# Mutating a nanobody against RuvA

The target is Holliday junction branch migration complex subunit RuvA from Candidatus Atelocyanobacterium thalassa.

Target sequence: MIHYLKGKFVEIVNNTKNRIILVMEVNQIGYELQITSKLAKKISDRKSDQIKVFIHMQIREDCQILYGFIDKLEQEIFRQLVNITGIGAQLSITLLNTLGSEELIKAVCSGDIKTLSKSPGVGKKTAERIILELNSKLLKLMELFEIKAESSFCISSEGILEDIQLTLLSLGYSHKEVNLATTYLQNNKFLLKKIDIEELLRVAITWLSNNSY

Starting nanobody, numbered sequentially rather than by an antibody scheme: QVQLQESGGGLVQAGGSLRLSCAASGGFIRRYTMAWFRQAPGKAREFAAGIEGYDGRTDYEDSVKGRFTISRDNAKNTMYLQMNSLKPEDTAVYYCAADRDGVIVELPHEENYDYWGKGTQVTVSS

The predicted pose of the binder on its target:
Amino acid sequence: MIHYLKGKFVEIVNNTKNRIILVMEVNQIGYELQITSKLAKKISDRKSDQIKVFIHMQIREDCQILYGFIDKLEQEIFRQLVNITGIGAQLSITLLNTLGSEELIKAVCSGDIKTLSKSPGVGKKTAERIILELNSKLLKLMELFEIKAESSFCISSEGILEDIQLTLLSLGYSHKEVNLATTYLQNNKFLLKKIDIEELLRVAITWLSNNSY
Amino acid sequence: QVQLQESGGGLVQAGGSLRLSCAASGGFIRRYTMAWFRQAPGKAREFAAGIEGYDGRTDYEDSVKGRFTISRDNAKNTMYLQMNSLKPEDTAVYYCAADRDGVIVELPHEENYDYWGKGTQVTVSS
């Protein structure tokens, strides 16, 4: 797995499919990478022709495709996005271009379908799938990067999640178990808006019984 | 987008120690390559120490190696410069600088950093 490339900027070309292609030279080898618009702008604005780009390599039977990112967080978000059924590389780049890493994390963790749908090609069904499949994975990324969670996720919840947390604690569940259960409920945020507290508690307790051991 | 604020400067006697802090907001410092630069009165701004964002690799100007230690606390979103065995020649305004990890290859080059703090004064008396 290629983590990053360091080398010399050669050119940036916009192709007819609105894809931004970076050509960079590393040890006398010209690499072609599809990059985000934010990375392209940053490279164009810098004075040095020496650049570092975080890489995702997609290996296909007949070709290899390199994707380039401005930092490790963006690279890992892309890797998670492309593993979602119906989410390909181009839609993942579009999401990162439209929202950026931080706004994308916030939208997924809070179940914000409208923000995700700002991205061209992301409808309600796609946004729901992204939220469902990605929430816990993005929380792991935040822990890996030692990012302070402000209010987009965690036990700091709207009134319903807070009530559930307090009830689980009073029933004798640990803070760790409570965090796991509320993370599961946040991954299914449509449940929070449609189901009363009693049913959500049953869902959380049942889930904990099936997954704690 | 990221905003930087230095603190911890002041007056100290030669041989003493200070710890500078650079608090960041509007971005996560693990995503940024960061550095300390300093500017003595009447002199050009010069590199003191730098740290890469994700990998945490560090580099130091020769005159401060072994005396200064750059570090960071990602959970507090703060970078530090521990300055030991201070000399009068270390008297300067110290600046925190940052840019995205994916564009900075060479830590010592101030032209590679778009985001800067206001600076904090360090004065080392004889």

Every structure and outcome here comes from computational prediction, with no laboratory measurement behind it.

## 1. Tyr54Phe/Gly102Leu

In the starting nanobody, Tyr54 of CDR2 rests against target Lys72 and Phe145, while Gly102 of CDR3 shares a backbone hydrogen bond with target Ile70. With both mutated, the variant is predicted to be a poorer binder than the start, which remains the current lead.

No reliable binding pose emerges. Leucine may crowd the close backbone approach that glycine allows, though the missing tyrosine hydroxyl could also matter.

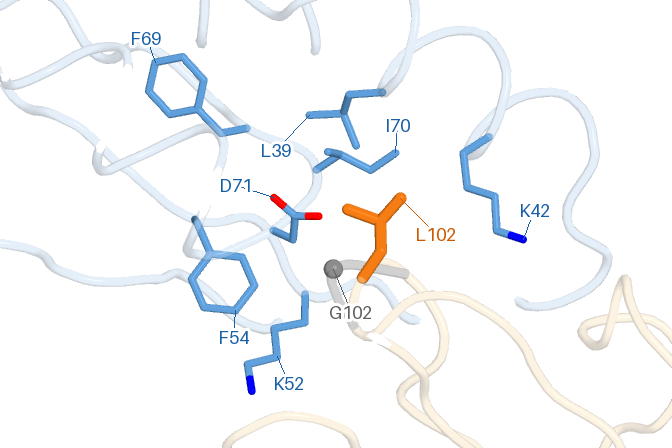
Gly102Leu, with the old residue in gray, the new in orange, and target residues including Phe69, Ile70 and Asp71 in blue. In every panel, a dashed line is a polar contact in that particular model; some don't hold up in repeat predictions, and the text doesn't count them.

## 2. Gly27Asn/Asn112Gly

Gly27 in CDR1 only grazes target Glu102, and Asn112 in CDR3 brushes target Arg46 and Ser48. This variant is modelled as binding more weakly than the current lead.

Its placement is uncertain, and such faint contacts do not explain the loss. Removing one glycine and adding another may change the shapes these loops prefer.

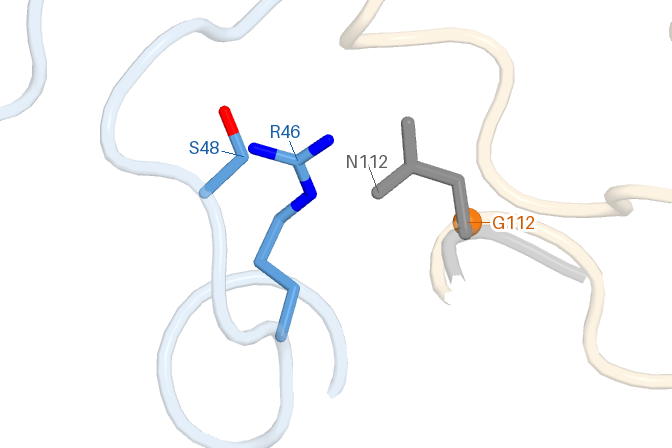
Asn112Gly, overlaid on the lead's pose beside target Arg46 and Ser48.

## 3. Arg31Lys/Tyr54Phe

Arg31 in CDR1 forms salt bridges with target Asp71 and Glu102 and touches Leu73. Binder Tyr54 lies against target Lys72 and Phe145. With these conservative mutations, the nanobody appears in the prediction to bind less tightly.

There is no dependable pose to inspect. Lysine keeps the charge but may span two carboxylates less well than arginine's broad tip. Alternatively, Tyr54Phe, shared with variant 1, may be responsible.

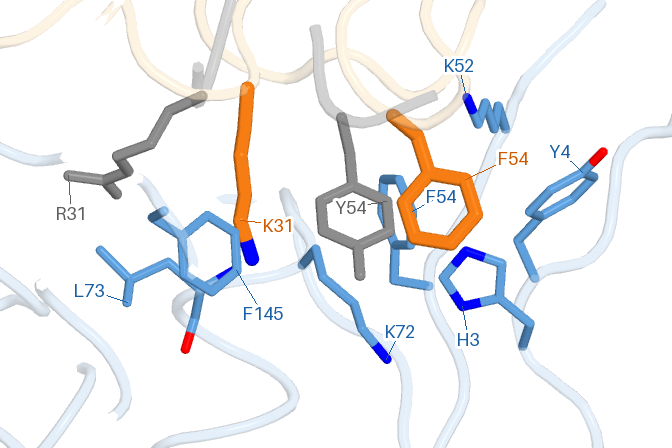
Arg31Lys and Tyr54Phe, superimposed on the lead's pose near target Lys72, Leu73 and Phe145.

## 4. Phe28Thr/Ile104Phe

Phe28 in CDR1 leans on target Glu102 and Ile147, while Ile104 in CDR3 scarcely reaches target Arg46 and Lys52. There is reason to expect that this pair makes binding stronger, and it becomes the current lead.

Thr28 hydrogen-bonds to target Glu146, and Phe104 settles among target Lys42, Ile43, Arg46, Ser48 and Ile51. The pose also shifts: binder Tyr54 gains target His3, Tyr4 and Phe54, while binder Arg30 and Arg31 give up some contacts. The larger ring at 104 plausibly covers nonpolar surface that isoleucine leaves open, but either mutation could drive the gain.

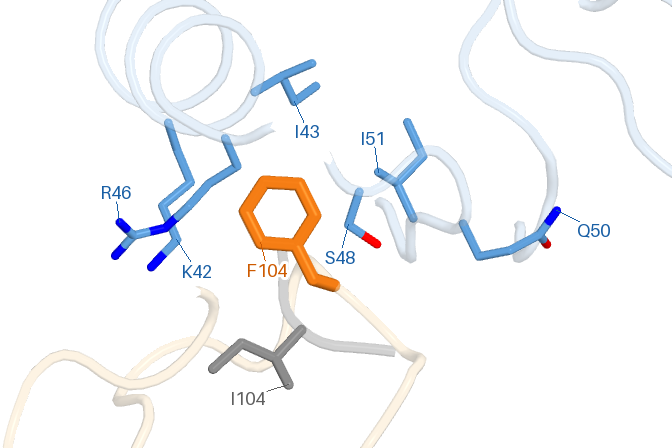
Ile104Phe among target Lys42, Ile43, Arg46, Ser48 and Ile51.

## 5. Asp99Leu/Asp114Glu

Both CDR3 aspartates form salt bridges with target Lys42, and Asp114 also pairs with target Arg46. Incorporating these mutations is predicted to reduce affinity sharply.

The variant finds no convincing pose. Since position 114 stays acidic, the lost charge at 99 is the likelier cause, although glutamate's extra length could also disturb the pairing.

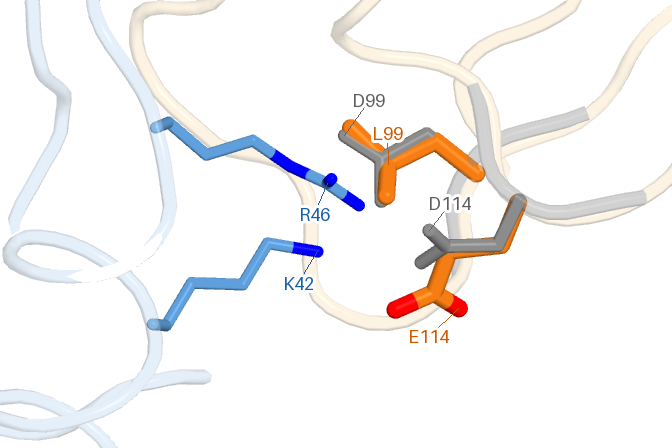
Asp99Leu and Asp114Glu, overlaid on the lead's pose with target Lys42 and Arg46.

## 6. Tyr54Leu/Glu106Asn

Binder Tyr54 now hydrogen-bonds to target His3 and lies against Tyr4 and Phe54. Glu106 in CDR3 hydrogen-bonds to target Ser48 and touches Gln50. This variant's affinity is estimated to be far lower than the current lead's.

Its new contacts cannot be read reliably. Leucine offers neither a ring nor a polar tip, and the shorter asparagine may fall short of target Ser48.

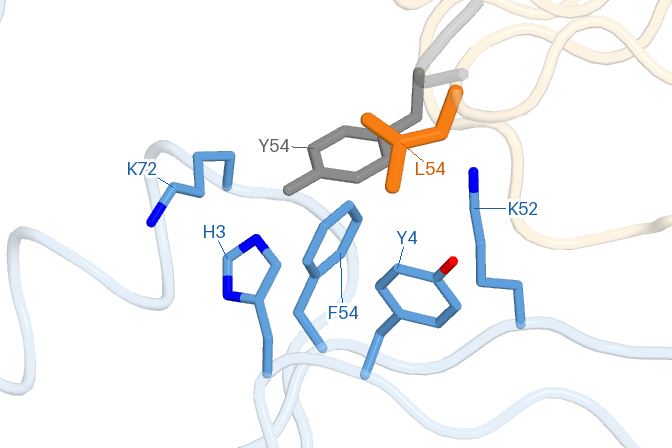
Tyr54Leu beside target His3, Tyr4 and Phe54.

## 7. Tyr54Leu/Asn112Gly

Leucine again replaces the tyrosine facing target His3, Tyr4 and Phe54, while glycine replaces Asn112, which skims target Arg46 and Ser48. The prediction is a much poorer binder than the current lead.

No trustworthy pose results. Two large losses cast suspicion on Tyr54Leu, but Asn112Gly also appears in unfavorable variant 2.

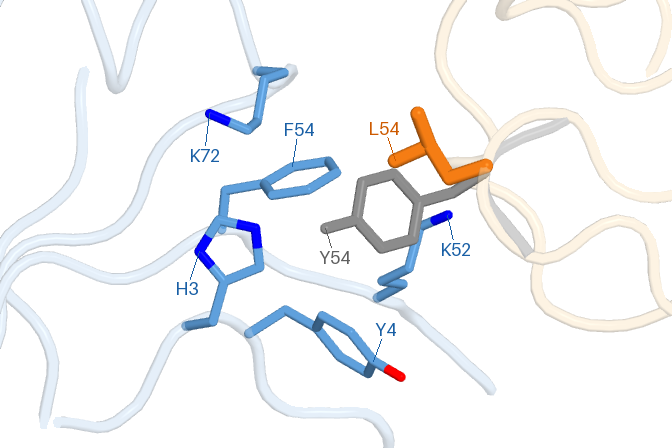
Tyr54Leu, placed on the lead's pose near target His3, Tyr4, Phe54 and Lys72.

## 8. Asp99Glu/Asp101Tyr

These CDR3 aspartates both pair with target Lys42, and Asp101 also touches target Ile70. This variant is computed to bind more strongly than the current lead, so both mutations carry forward.

Glu99 keeps the salt bridge and now also lies against target Lys42. Tyr101 spreads over target Lys38, Ile70 and Asp71. A reasonable inference is that the lysine has enough acidic partners already, freeing position 101 to cover more surface.

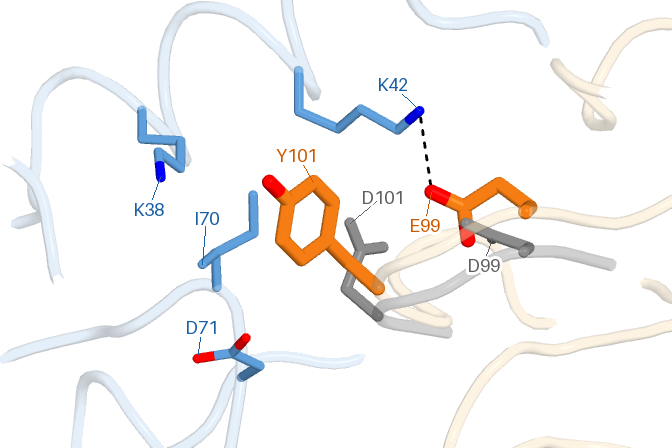
Asp99Glu and Asp101Tyr with target Lys38, Lys42, Ile70 and Asp71.

## 9. Glu99Val/Phe104Ile

Binder Glu99 holds its salt bridge to target Lys42, and Phe104 presses on that lysine and target Ile51. With valine at 99 and isoleucine restored at 104, the modelled nanobody appears to bind far less tightly.

Its pose is unresolved. Losing the charge and the ring together probably loosens the grip around target Lys42, though their shares cannot be separated.

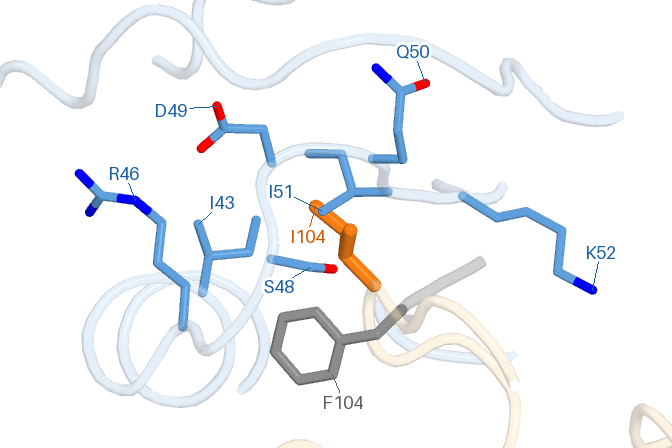
Phe104Ile, overlaid on the lead's pose near target Ile43, Arg46 and Ile51.

## 10. Tyr54Asp/Arg100Thr/Tyr101Arg

Binder Tyr54 meets target His3, Tyr4 and Phe54. In CDR3, Arg100 pairs with target Glu102, and Tyr101 covers target Lys38, Ile70 and Asp71. These mutations are expected to make binding much weaker.

No clear arrangement emerges. Two rings and a salt-bridging charge disappear at once, and Arg101 may be repelled by target Lys38 and Lys42.

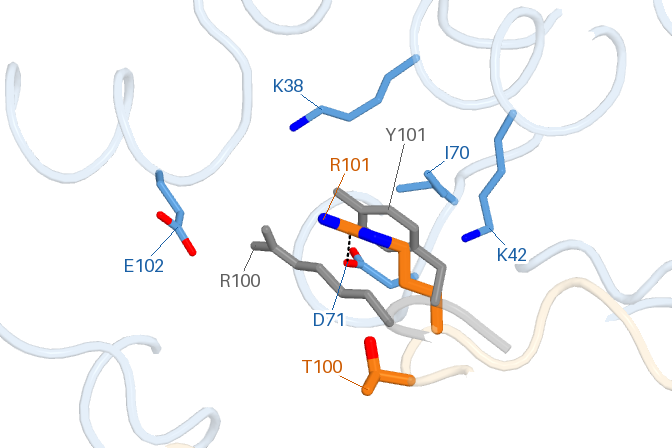
Arg100Thr and Tyr101Arg near target Lys38, Lys42, Asp71 and Glu102.

## 11. Tyr54Asn/Tyr101Trp

The tyrosine against target His3, Tyr4 and Phe54 gives way to a smaller residue, and the one over target Lys38, Ile70 and Asp71 to a larger one. Incorporating both is predicted to reduce affinity.

Trp101 keeps its predecessor's partners and adds target Lys42, whereas Asn54 only grazes target Lys52 and Phe54. Binder Glu52 and Val105 lose interactions with target Lys52, although Glu111 and Asp114 gain them with target Arg46. The thinner contact at binder position 54 seems the likelier cost.

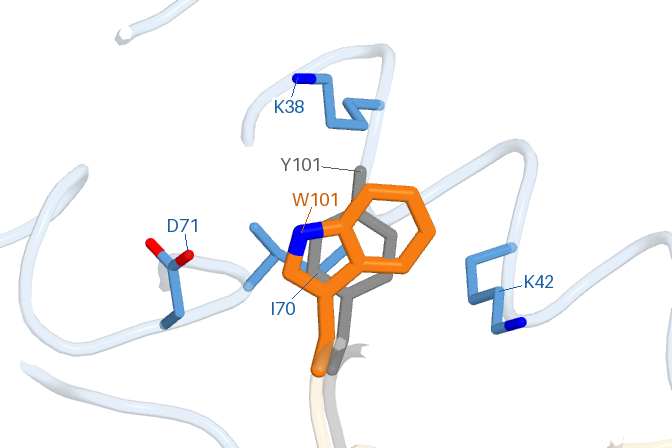
Tyr101Trp beside target Lys38, Lys42, Ile70 and Asp71.

## 12. Tyr54Glu/Asp55Glu

In CDR2, Tyr54 contacts target His3, Tyr4 and Phe54, while Asp55 pairs with target Lys6. This variant's affinity is estimated to be close to that of the current lead, which stays in place.

Glu54 forms a salt bridge with target Lys72, Glu55 merely brushes target Tyr4, and binder Glu52 loses its bridge to target Lys52. The new charge pair may offset these losses, suggesting that position 54 can do without a ring if it reaches another partner.

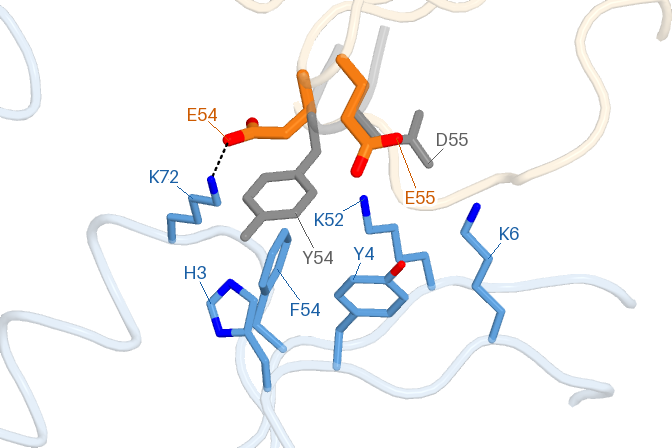
Tyr54Glu and Asp55Glu among target Tyr4, Lys6, Lys52 and Lys72.

## 13. Arg30Ser/Tyr101Asp

Arg30 in CDR1 currently pairs with target Glu146 and hydrogen-bonds to the backbone of target Leu144. Binder Tyr101 covers target Lys38, Ile70 and Asp71. This variant is predicted to be a far poorer binder than the current lead.

Ser30 hardly reaches target Glu146. Asp101 regains its bridge to target Lys42 but sits near the similarly charged Asp71, and binder Tyr54 loses target His3. Charge repulsion and lost contacts probably both contribute.

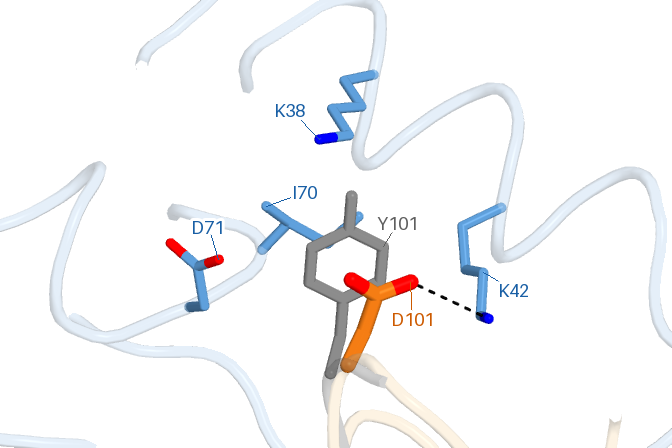
Tyr101Asp with target Lys38, Lys42, Ile70 and Asp71.

## 14. Thr28Asp/Glu106Pro

Binder Thr28 now sits lightly against target Glu146, and Glu106 rests on target Gln50. The variant is modelled as binding much more weakly than the current lead.

With no firm pose, explanations are tentative. Asp28 may repel target Glu146, while proline may distort the CDR3 backbone beside target Gln50.

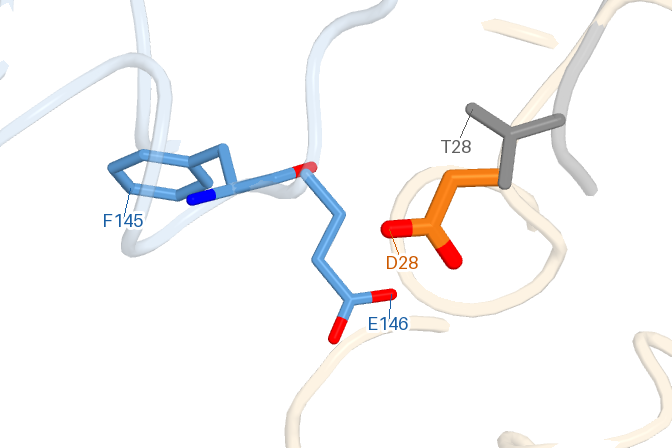
Thr28Asp beside target Phe145 and Glu146.

## 15. Tyr101Asp/Val103Pro

Binder Tyr101 lies over target Lys38, Ile70 and Asp71. Nearby Val103 nestles among target Leu39, Lys42, Ile51 and Ile70 and shares a backbone hydrogen bond with target Lys52. With both replaced, the nanobody is predicted to bind far less tightly.

The complex is poorly defined. Proline restricts the backbone and lacks an amide hydrogen, so it may break that pairing, while Tyr101Asp again removes the ring.

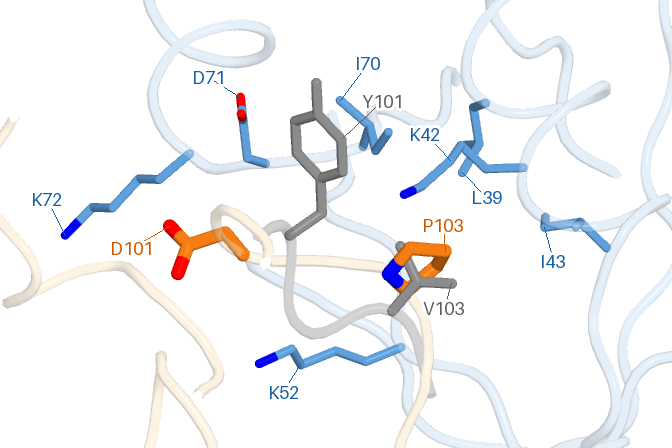
Tyr101Asp and Val103Pro among target Leu39, Lys42, Lys52 and Ile70.

## 16. Tyr101Thr/Asn112Arg

In CDR3, Tyr101 contacts target Lys38, Ile70 and Asp71, and Asn112 now leans on target Lys47. There is reason to expect much weaker binding from this pair.

No credible pose is available. Threonine is probably too small to cover the tyrosine's patch, and Arg112 may bring positive charge too near target Lys47.

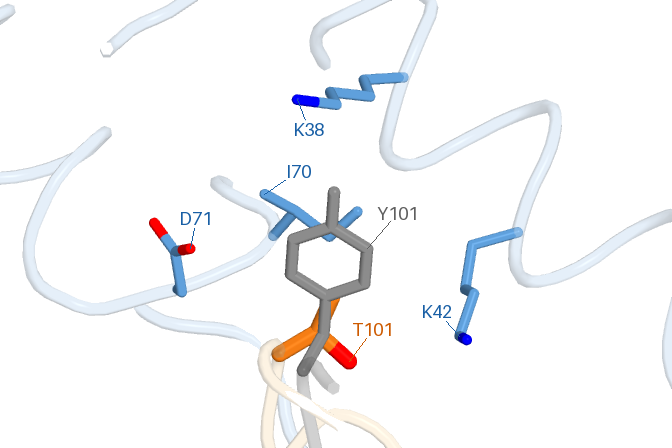
Tyr101Thr near target Lys38, Ile70 and Asp71.

## 17. Gly53Ala/Gly56Asp/His109Ile

Gly53 and Gly56 in CDR2 and His109 in CDR3 make no consistent contact with the target. Incorporating the three mutations is predicted to boost affinity, making this the current lead.

Ala53 grazes target Lys52, Ile109 brushes target Lys47 and Ser48, and Asp56 has no steady partner. Elsewhere, binder Arg31 and Glu52 gain salt bridges to target Glu102 and Lys6, respectively. However, Arg31 leaves target Phe145, and binder Arg30 trades target Glu146 for an unfavorable approach to Lys72. These mixed changes do not clearly explain the gain; replacing two glycines may steady CDR2.

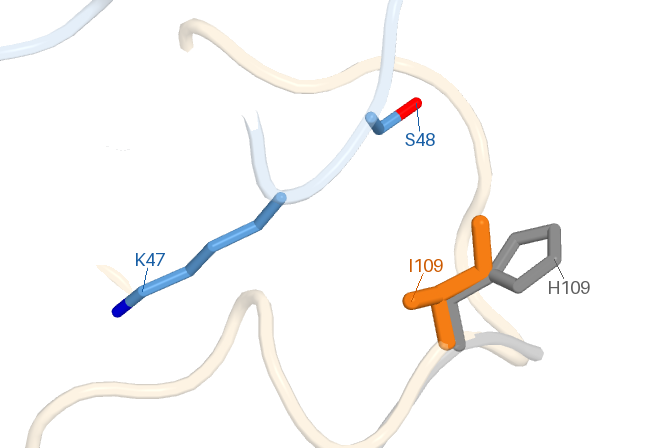
His109Ile beside target Lys47 and Ser48.

## 18. Glu99Lys/Asn112Tyr

Binder Glu99 pairs with target Lys42, while Asn112 lightly touches target Lys47 and Ser48. This variant's affinity is estimated to be far below the current lead's.

It cannot be placed with confidence. Reversing the charge at 99 probably turns attraction into repulsion, consistent with variants 5 and 9, although the bulky Tyr112 may contribute.

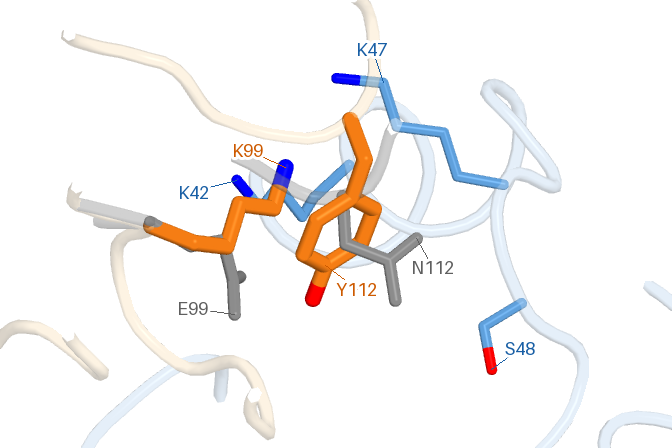
Glu99Lys and Asn112Tyr, overlaid on the lead's pose with target Lys42, Lys47 and Ser48.

## What this target wants from a binder

The best design is variant 17, carrying Phe28Thr/Gly53Ala/Gly56Asp/Asp99Glu/Asp101Tyr/Ile104Phe/His109Ile. It is predicted to bind far better than the start, with moderate confidence in the modelled interface.

Final sequence: QVQLQESGGGLVQAGGSLRLSCAASGGTIRRYTMAWFRQAPGKAREFAAGIEAYDDRTDYEDSVKGRFTISRDNAKNTMYLQMNSLKPEDTAVYYCAAERYGVFVELPIEENYDYWGKGTQVTVSS

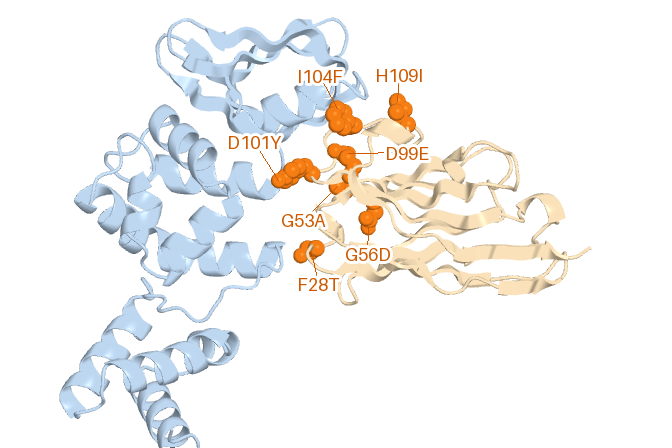
The final complex, with the target pale blue, the binder pale orange and side chains that differ from the start as orange spheres.

No mutation is tested alone, so each position's preference is an inference. The predictions favor a CDR3 with a nonpolar center: Tyr101 over target Lys38, Ile70 and Asp71, and Phe104 against target Lys42 and Ile51. Binder Val103 and Val105 add close packing and backbone hydrogen bonds to target Lys52 and Gln50, respectively.

Around that center, they favor complementary charges. Binder acids at 99 and 114 meet target Lys42, those at 52 and 55 meet target Lys6 and Lys52, and arginines at 31 and 100 engage the target's acidic Asp71 and Glu102 region. Binder position 54 suits tyrosine, with glutamate comparable when paired with Asp55Glu.

The predictions disfavor variants that remove the acid at 99, lose the ring at 101, put leucine at 54, or introduce proline at 103 or 106, where CDR3 runs along the target's backbone.